The target was a DUF4325 domain-containing protein from Bacillales, possibly a single domain of it.

Target sequence: MKLEIKLSDLGRSLMSRDIGEKAREQLLGVMEETRKITISFEGVFMISNSFADECLGKLIKTIGLQRFKECFEVSGLVDTSIELILKRAIKQRLAADQN

Starting antibody Fv, numbered sequentially along each chain: VH: QVQLVQSGAEVKKPGSSVKVSCKASGGTFKFFAIGWVRQAPGQGLEWVGSVLPVLGTPNYARKFQGRVTITADKSSNIAYMELTSLRFEDTAVYYCARGPLGIMIRVYDKDGDFNYVWGQGTTVTVSS VL: QSALTQPPSASGSPGQSVTISCTGTYNDVGYYNYVSWYQQHAGKVPKLMIFEDSKRPSGVPDRFSGSKSGNTASLTVSGLQAEDEADYYCSSVAGGEGYVVFGGGTKLTVL

Backbone model:
């Protein structure tokens, strides 16, 4: 059995905190049940800063960066604007956590 | 191979409730996203809502918000859809299904294939 | 009204090609998001024929093909056969909401 978290199944334009929260809840639910899961951005056209923070920023604040890297691997980031938005959201949560 | 088997037909009066069950077999139920789709006589398909059993938190179509409760019992591998305050227009066949139904988790078998499957349907008739 | 518009009917003769359209009523429904197609014979459960605009599940013949241009997705059935007579539904998600939307359906008649 192989699990894939394909974000484009929620939509290809991921803009709201609500959909980001739904995505984060699904990620939290599956990390307890398996060791390593691919989060695929394949087919995602656009994300907002709000989605990135709700989905990944808050996730990483909750479980920590090391646990995130152990449980998840990110793929399908061909768009540098999406990658930059994700990196910023993660960095902001890690900076806050360092305090 | 995953199979979805639904509970039997129901005849209900207006204002009452119905609870349809969907039992999954042949797979890892907790990751099998279950969607509910209905079809009124002579009409098209209409999404009601979906649930991922491991989470238990469903996503509902706006039309059904407040009248529908979708749940999953991981210990029995059964998903449920309950619709309350039934009206004549709720007369339909209610399907449970696994597929591209608004949940991002995909489960692949050993051959790299993931099966889309529909239950046989449950006819709910609302009449006085 | 559905956010995905299909013609109510389509027809063709055996061996011909028929194309069924599915047009989004909002720019982000059907336009940005993947479209799926379902076949339903009378009295039967729906069967997934196309997902992610153009991909076929195992067991679906390659004479069924999907495409999308702008906010219009198309299902093309080539080499039309009698058993292709059925209702066909498209579906997609409403972008930032994650809600599933179905088209109204198209009855395909083989003449």
């Amino acid at each position: 059995m192989k699990l894939e978290i394909k974000l484009s199944d929620l939509g290809r334009s991921l803009m709201s905190r609500d959909i980001g929260e739904k995505a984060r809840e699904q990620l939290l639910g599956v990390m307890e049940e398996t060791r390593k899961i691919t989060i695929s951005f394949e087919g995602v056209f656009m994300i907002s800063n709000s989605f990135a923070d709700e989905c990944l920023g808050k996730l990483i604040k909750t479980i920590g960066l090391q646990r995130f890297k152990e449980c998840f691997e990110v793929s399908g980031l061909v768009d540098t604007s999406i990658e930059l938005i994700l990196k910023r959201a993660i960095k902001q949560r890690l900076a806050a956590d360092q305090n | 191979q995953v199979q979805l088997v639904q509970s039997g037909a129901e005849v209900k009066k207006p204002g009452s409730s119905v609870k349809v069950s969907c039992k999954a077999s042949g797979g890892t139920f907790k990751f099998f996203a279950i969607g509910w789709v209905r079809q009124a006589p002579g009409q098209g398909l209409e999404w009601v809502g979906s649930v991922l059993p491991v989470l238990g938190t469903p996503n509902y179509a706006r039309k059904f918000q407040g009248r529908v409760t979708i749940t999953a019992d991981k210990s029995s591998n059964i998903a449920y859809m309950e619709l309350t305050s039934l009206r004549f227009e709720d007369t339909a066949v209610y399907y449970c299904a696994r597929g591209p139904l608004g949940i991002m988790i995909r489960v692949y078998d050993k051959d790299g294939d993931f099966n889309y499957v529909w239950g046989q349907g449950t006819t709910v008739t609302v009449s006085s | 009204q559905s956010a995905l518009t299909q013609p109510p009917s389509a027809s063709g003769s055996p061996g011909q090609s028929v194309t069924i359209s599915c047009t989004g009523t909002y720019n982000d429904v059907g336009y940005y998001n993947y479209v799926s197609w379902y076949q339903q014979h009378a009295g039967k459960v729906p069967k997934l024929m196309i997902f992610e605009d153009s991909k076929r599940p195992s067991g679906v013949p390659d004479r069924f093909s999907g495409s999308k241009s702008g906010n219009t997705a198309s299902l093309t059935v080539s080499g039309l056969q009698a058993e292709d007579e059925a209702d066909y539904y498209c579906s997609s998600v409403a972008g930032g909401e994650g809600y599933v939307v179905f088209g109204g359906g198209t009855k395909l008649t083989v003449l």

All structures and binding outcomes described here were computed by a model, and none was measured.

In round 1, heavy Arg106Tyr + light Val93Pro + light Gly95Arg gave a poorer predicted binder, so the starting design remained the parent sequence. Heavy Arg106, in CDR-H3, had paired its backbone with target Glu4, lain against Lys6 and formed a salt bridge with Asp9. Tyrosine cannot supply that charge. The two light CDR-L3 positions had only grazed the target, though proline and arginine may have distorted their loop. The variant could not be placed confidently, leaving the cause uncertain.

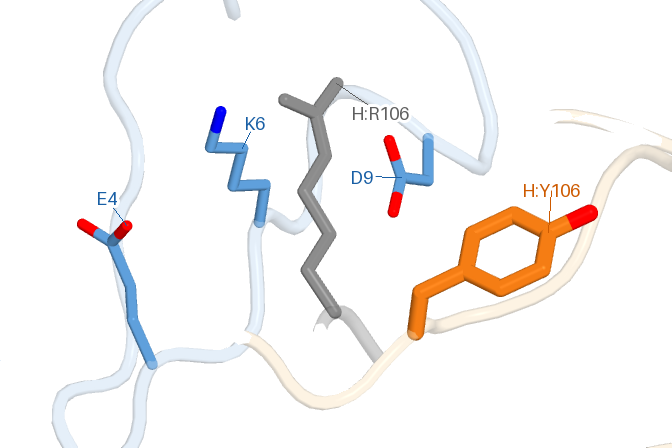
Heavy Arg106Tyr beside target Glu4, Lys6 and Asp9, with the old side chain gray, the new one orange and the target's residues blue. Only one of the repeated predictions is pictured each time, with dashes for its possible hydrogen bonds; the description keeps to bonds found in a majority of the models.

Round 2 tried light Gly96Leu alone, which was expected to hurt and was dropped. The backbone of this CDR-L3 glycine had hydrogen-bonded to target Ser16. No reliable complex emerged with leucine, whose bulk and narrower range of backbone angles may have suited the loop poorly.

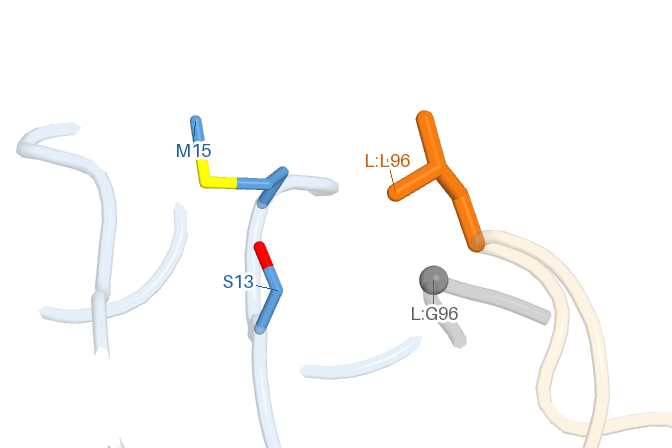
Light Gly96Leu near target Ser13 and Met15.

Heavy Thr57Val + heavy Asn59Asp + heavy Gly102Val came out behind the parent sequence in the prediction for round 3. In CDR-H2, heavy Asn59 had hydrogen-bonded to target Lys22, and heavy Thr57 had brushed target Glu25. Aspartate could in principle pair with that lysine, but there was no dependable pose to show it. Valine may also have crowded CDR-H3, where heavy Gly102 had skimmed target Asp9 and Leu10.

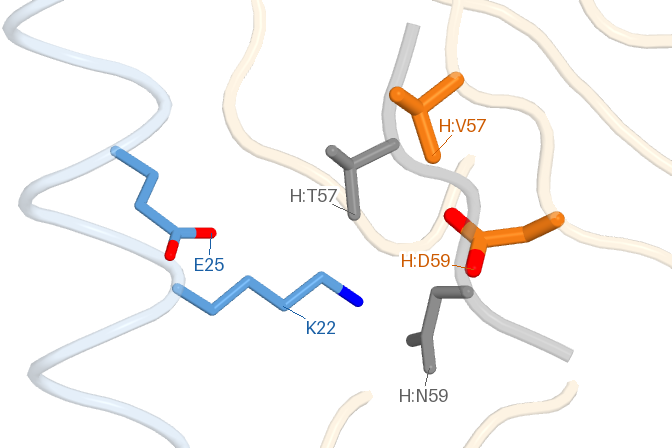
Heavy Asn59Asp and heavy Thr57Val with target Lys22 and Glu25.

In round 4, heavy Leu52Ile + light Val29Asp + light Val93Ser made a better predicted binder, which became the parent sequence. Heavy Leu52, in CDR-H2, had rested on target Gln26, yet none of the new residues touched the target steadily. Elsewhere, light Tyr34 gained a hydrogen bond to target Ser8 and the light Gly96 backbone gained one to target Lys22, while heavy Met104 lost its backbone bond to target Lys6 and some packing. The benefit may have been indirect, and no single change could be credited.

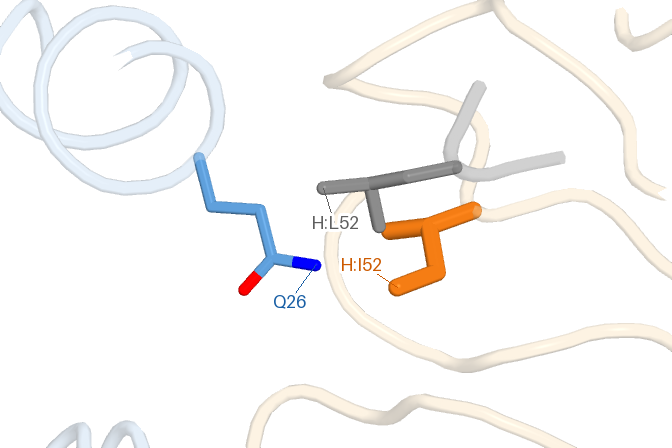
Heavy Leu52Ile next to target Gln26.

Round 5 brought heavy Tyr108Arg + light Tyr31Asp + light Tyr34Asp, a set expected to hurt and not kept. Heavy Tyr108, in CDR-H3, had both packed against and hydrogen-bonded to target Glu4. Arginine formed a salt bridge there instead and kept the backbone bond to target Lys2. In CDR-L1, light Asp34 traded contacts with target Ser8 for a salt bridge to Lys6, and light Asp31 mostly let go of target Arg12. New charge pairs apparently did not repay the loss of aromatic packing.

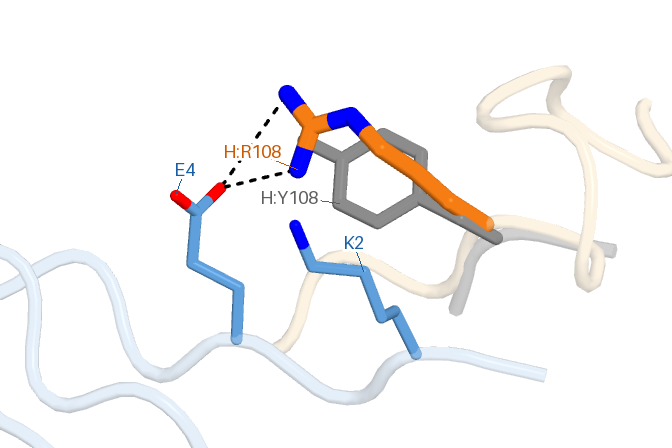
Heavy Tyr108Arg alongside target Lys2 and Glu4.

With heavy Thr28Ala + heavy Lys30Ser + heavy Tyr108Phe, round 6 produced a poorer predicted binder, and the parent sequence stood. In CDR-H1, heavy Ala28 still met target Met1, but serine lost the salt bridge from heavy Lys30 to target Glu33. Heavy Phe108 stayed against target Glu4 but had no hydroxyl to bond with it, and the backbone bond to target Lys2 also disappeared. Any of these polar losses could have mattered.

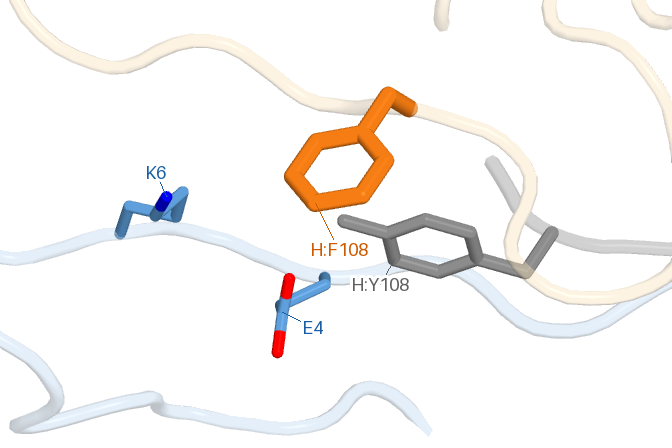
Heavy Tyr108Phe with target Glu4 and Lys6, the old binder laid onto the new pose.

The prediction for round 7 put heavy Leu55Thr + heavy Ile103Glu + light Tyr31His behind the parent sequence. Heavy Leu55, in CDR-H2, had leaned on the target helix at Gln26 and Gly29, and threonine scarcely reached that helix. Heavy Glu103 gave up isoleucine's contact with target Leu10, and light His31 lost target Arg12. The binder also shifted, and the backbone bond between heavy Arg106 and target Glu4 broke, suggesting damage beyond the changed sites.

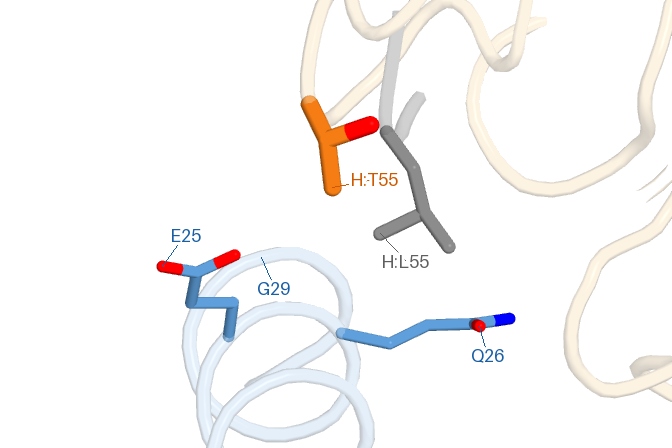
Heavy Leu55Thr facing target Glu25, Gln26 and Gly29.

Heavy Ile103Leu + light Tyr31Phe + light Lys55Arg, in round 8, was expected to hurt and was set aside. Heavy Leu103 left target Leu10 and only grazed Asp9, while the ring at light position 31 moved from target Arg12 onto hydrophobic Leu10 and Ile19. Light Arg55 kept a positive charge near target Lys6, and light Glu97 gained a salt bridge to target Lys22. These mixed shifts did not clearly explain the result.

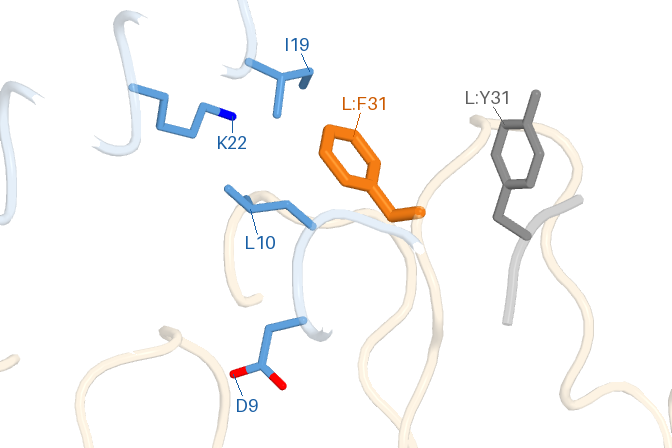
Light Tyr31Phe among target Asp9, Leu10, Ile19 and Lys22, the old binder laid onto the new pose.

Round 9 made the single change heavy Ile103Thr, which came out far ahead in the prediction and was carried forward. Threonine gave up packing against target Leu10 and merely brushed Asp9, but its CDR-H3 neighbor, heavy Met104, recovered the backbone bond to target Lys6. Heavy Phe31 and Phe32 also gained contacts with target Glu32 and Met1, respectively. Threonine is beta-branched like isoleucine but smaller, which may have let the loop settle along the target strand. The larger glutamate and leucine, each tried with other changes, had also left Leu10, with no such recovery seen.

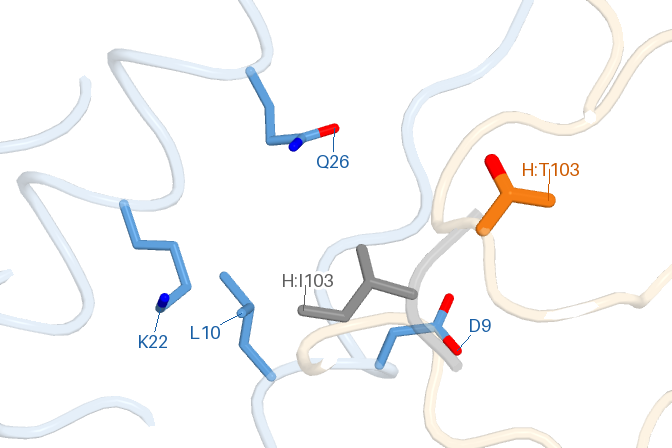
Heavy Ile103Thr with target Asp9, Leu10, Lys22 and Gln26.

In round 10, heavy Phe114Gln left predicted binding about level and was not adopted. Neither side chain at this CDR-H3 position held a steady contact with the target, and gains and losses elsewhere seemed to cancel.

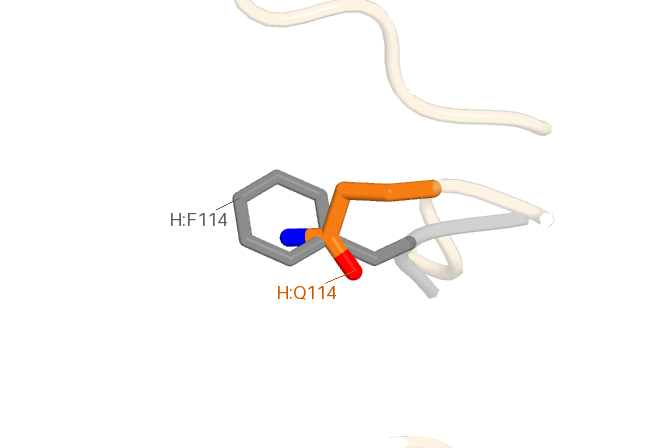
Heavy Phe114Gln, with no target residue close enough to draw.

Heavy Val107His + heavy Tyr108Phe + light Tyr34Leu yielded a far poorer predicted binder in round 11 and was discarded. Heavy Val107 had nestled against target Met1 and Leu3, a hydrophobic patch probably ill suited to a larger, polar histidine. Light Tyr34 had covered target Lys6, Ser8 and Asp9 and hydrogen-bonded to the serine, which a leucine side chain cannot do. Heavy Tyr108, lying on target Glu4, lost its hydroxyl too. The model found no convincing pose, so these explanations remained inferences.

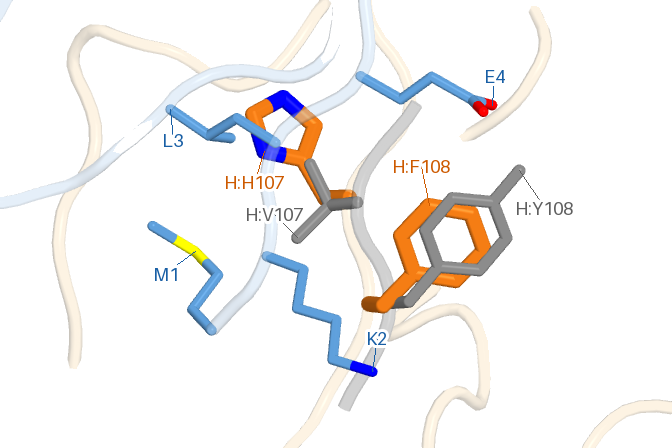
Heavy Tyr108Phe and heavy Val107His along target Met1, Lys2, Leu3 and Glu4.

Round 12 combined heavy Leu55Arg + heavy Ile105Tyr + heavy Arg106Gln and fell far behind the parent sequence in the prediction. Heavy Leu55 had sat on target Gly29, and heavy Ile105 against target Ile5 and Val30, nonpolar sites where arginine and tyrosine may have been too large. Glutamine, like tyrosine earlier, removed the charge that heavy Arg106 offered target Asp9. The variant's own contacts could not be established.

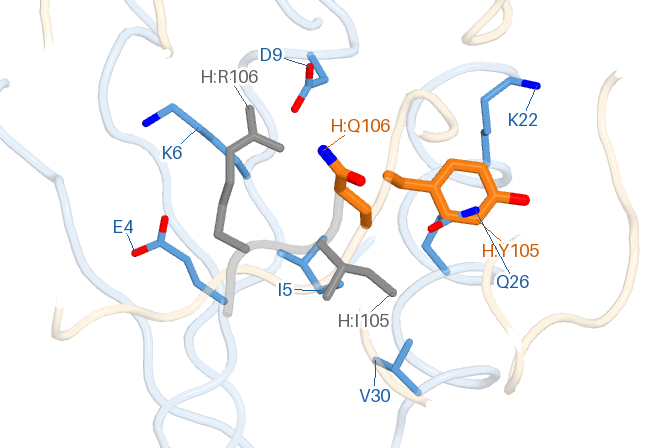
Heavy Arg106Gln and heavy Ile105Tyr near target Glu4, Ile5, Lys6, Asp9 and Val30, the variant laid onto the earlier design's pose.

In round 13, heavy Phe31Asn + heavy Tyr108Phe + light Tyr34Lys was expected to hurt greatly and was not retained. Heavy Phe31, in CDR-H1, had spanned target Leu3, Val30 and Glu32, a surface that small, polar asparagine would struggle to cover. Lysine at light position 34 would put a positive charge beside target Lys6. No trustworthy pose was obtained. Heavy Tyr108Phe again altered the ring lying on target Glu4, but it was never tried alone, so its share was unknown.

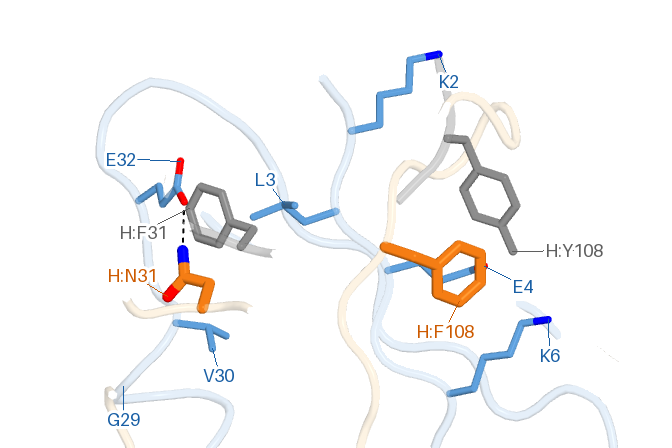
Heavy Phe31Asn and heavy Tyr108Phe with target Lys2, Leu3, Glu4, Val30 and Glu32.

Light Ala94Ile, in round 14, was a poorer predicted binder and was dropped. Neither residue at this CDR-L3 site touched the target steadily, but light Tyr32 lost a backbone bond to target Asp9, and heavy Met104 lost contact with target Leu7. The added bulk may have displaced neighboring loops.

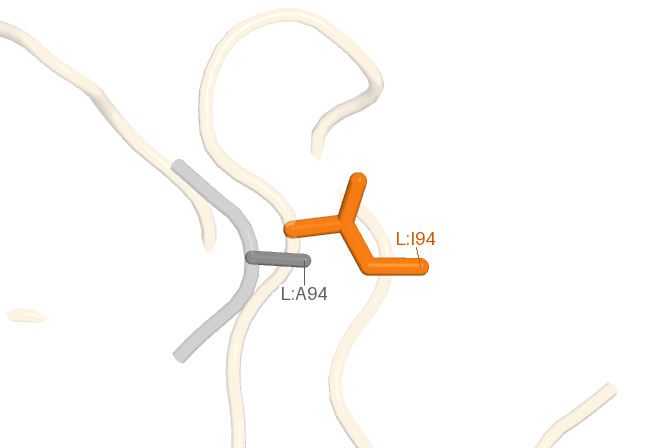
Light Ala94Ile, with no target residue near enough to show.

Round 15 introduced heavy Phe29Leu + heavy Lys110Glu + heavy Phe114Gln, which came out ahead in the prediction and became the parent sequence. Heavy Lys110 had grazed target Met1, and none of the replacements made steady contact. Heavy Phe31 picked up target Met1 as heavy Phe32 lost it, and released target Val30. Since heavy Phe114Gln alone had been neutral, the gain probably involved one or both of the other changes, though the contacts did not reveal how.

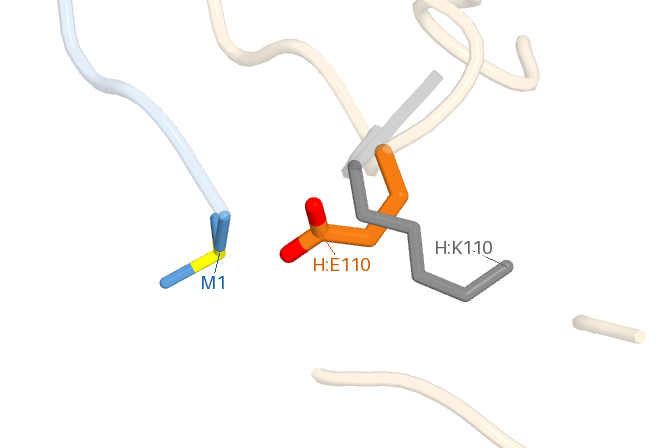
Heavy Lys110Glu near target Met1.

That design was the best overall and a far better predicted binder than the start. It carried heavy Phe29Leu + heavy Leu52Ile + heavy Ile103Thr + heavy Lys110Glu + heavy Phe114Gln + light Val29Asp + light Val93Ser.

Final sequence: VH: QVQLVQSGAEVKKPGSSVKVSCKASGGTLKFFAIGWVRQAPGQGLEWVGSVIPVLGTPNYARKFQGRVTITADKSSNIAYMELTSLRFEDTAVYYCARGPLGTMIRVYDEDGDQNYVWGQGTTVTVSS VL: QSALTQPPSASGSPGQSVTISCTGTYNDDGYYNYVSWYQQHAGKVPKLMIFEDSKRPSGVPDRFSGSKSGNTASLTVSGLQAEDEADYYCSSSAGGEGYVVFGGGTKLTVL

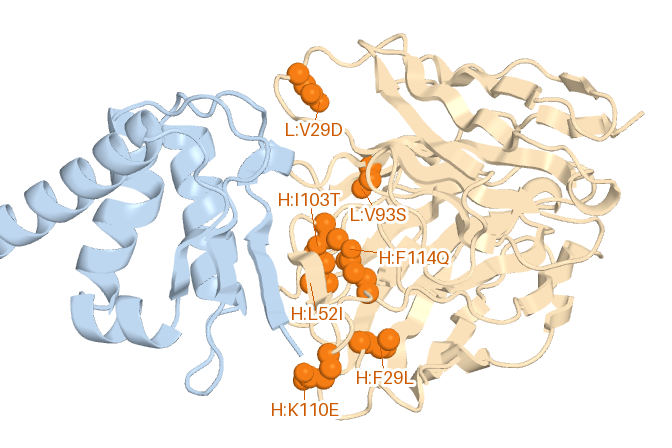
The whole final complex, with the target pale blue, the binder pale orange and the side chains that differ from the start as orange spheres.

Against this target, the predictions favored a CDR-H3 laid along the N-terminal strand, with heavy Met104, Arg106 and Tyr108 bonded backbone to backbone with target Lys6, Glu4 and Lys2. The preferred designs kept hydrophobic side chains at heavy 55, 104, 105 and 107, and an aromatic ring at heavy 31. They kept positive charges at heavy 106, for target Asp9, and at heavy 30, for target Glu32 or Glu33. Tyrosines at heavy 108 and light 31, 32 and 34 supplied packing, and most also made hydrogen bonds. These preferences rested largely on modelled contacts and grouped changes, whereas threonine at heavy 103 was favored on its own.

The predictions disfavored sets that traded interface rings for charges, removed those salt bridges or put large polar groups on hydrophobic patches, as well as added bulk at light 94 or 96. Every predicted gain left the central side chains in place and changed residues at the edge of the interface or outside it.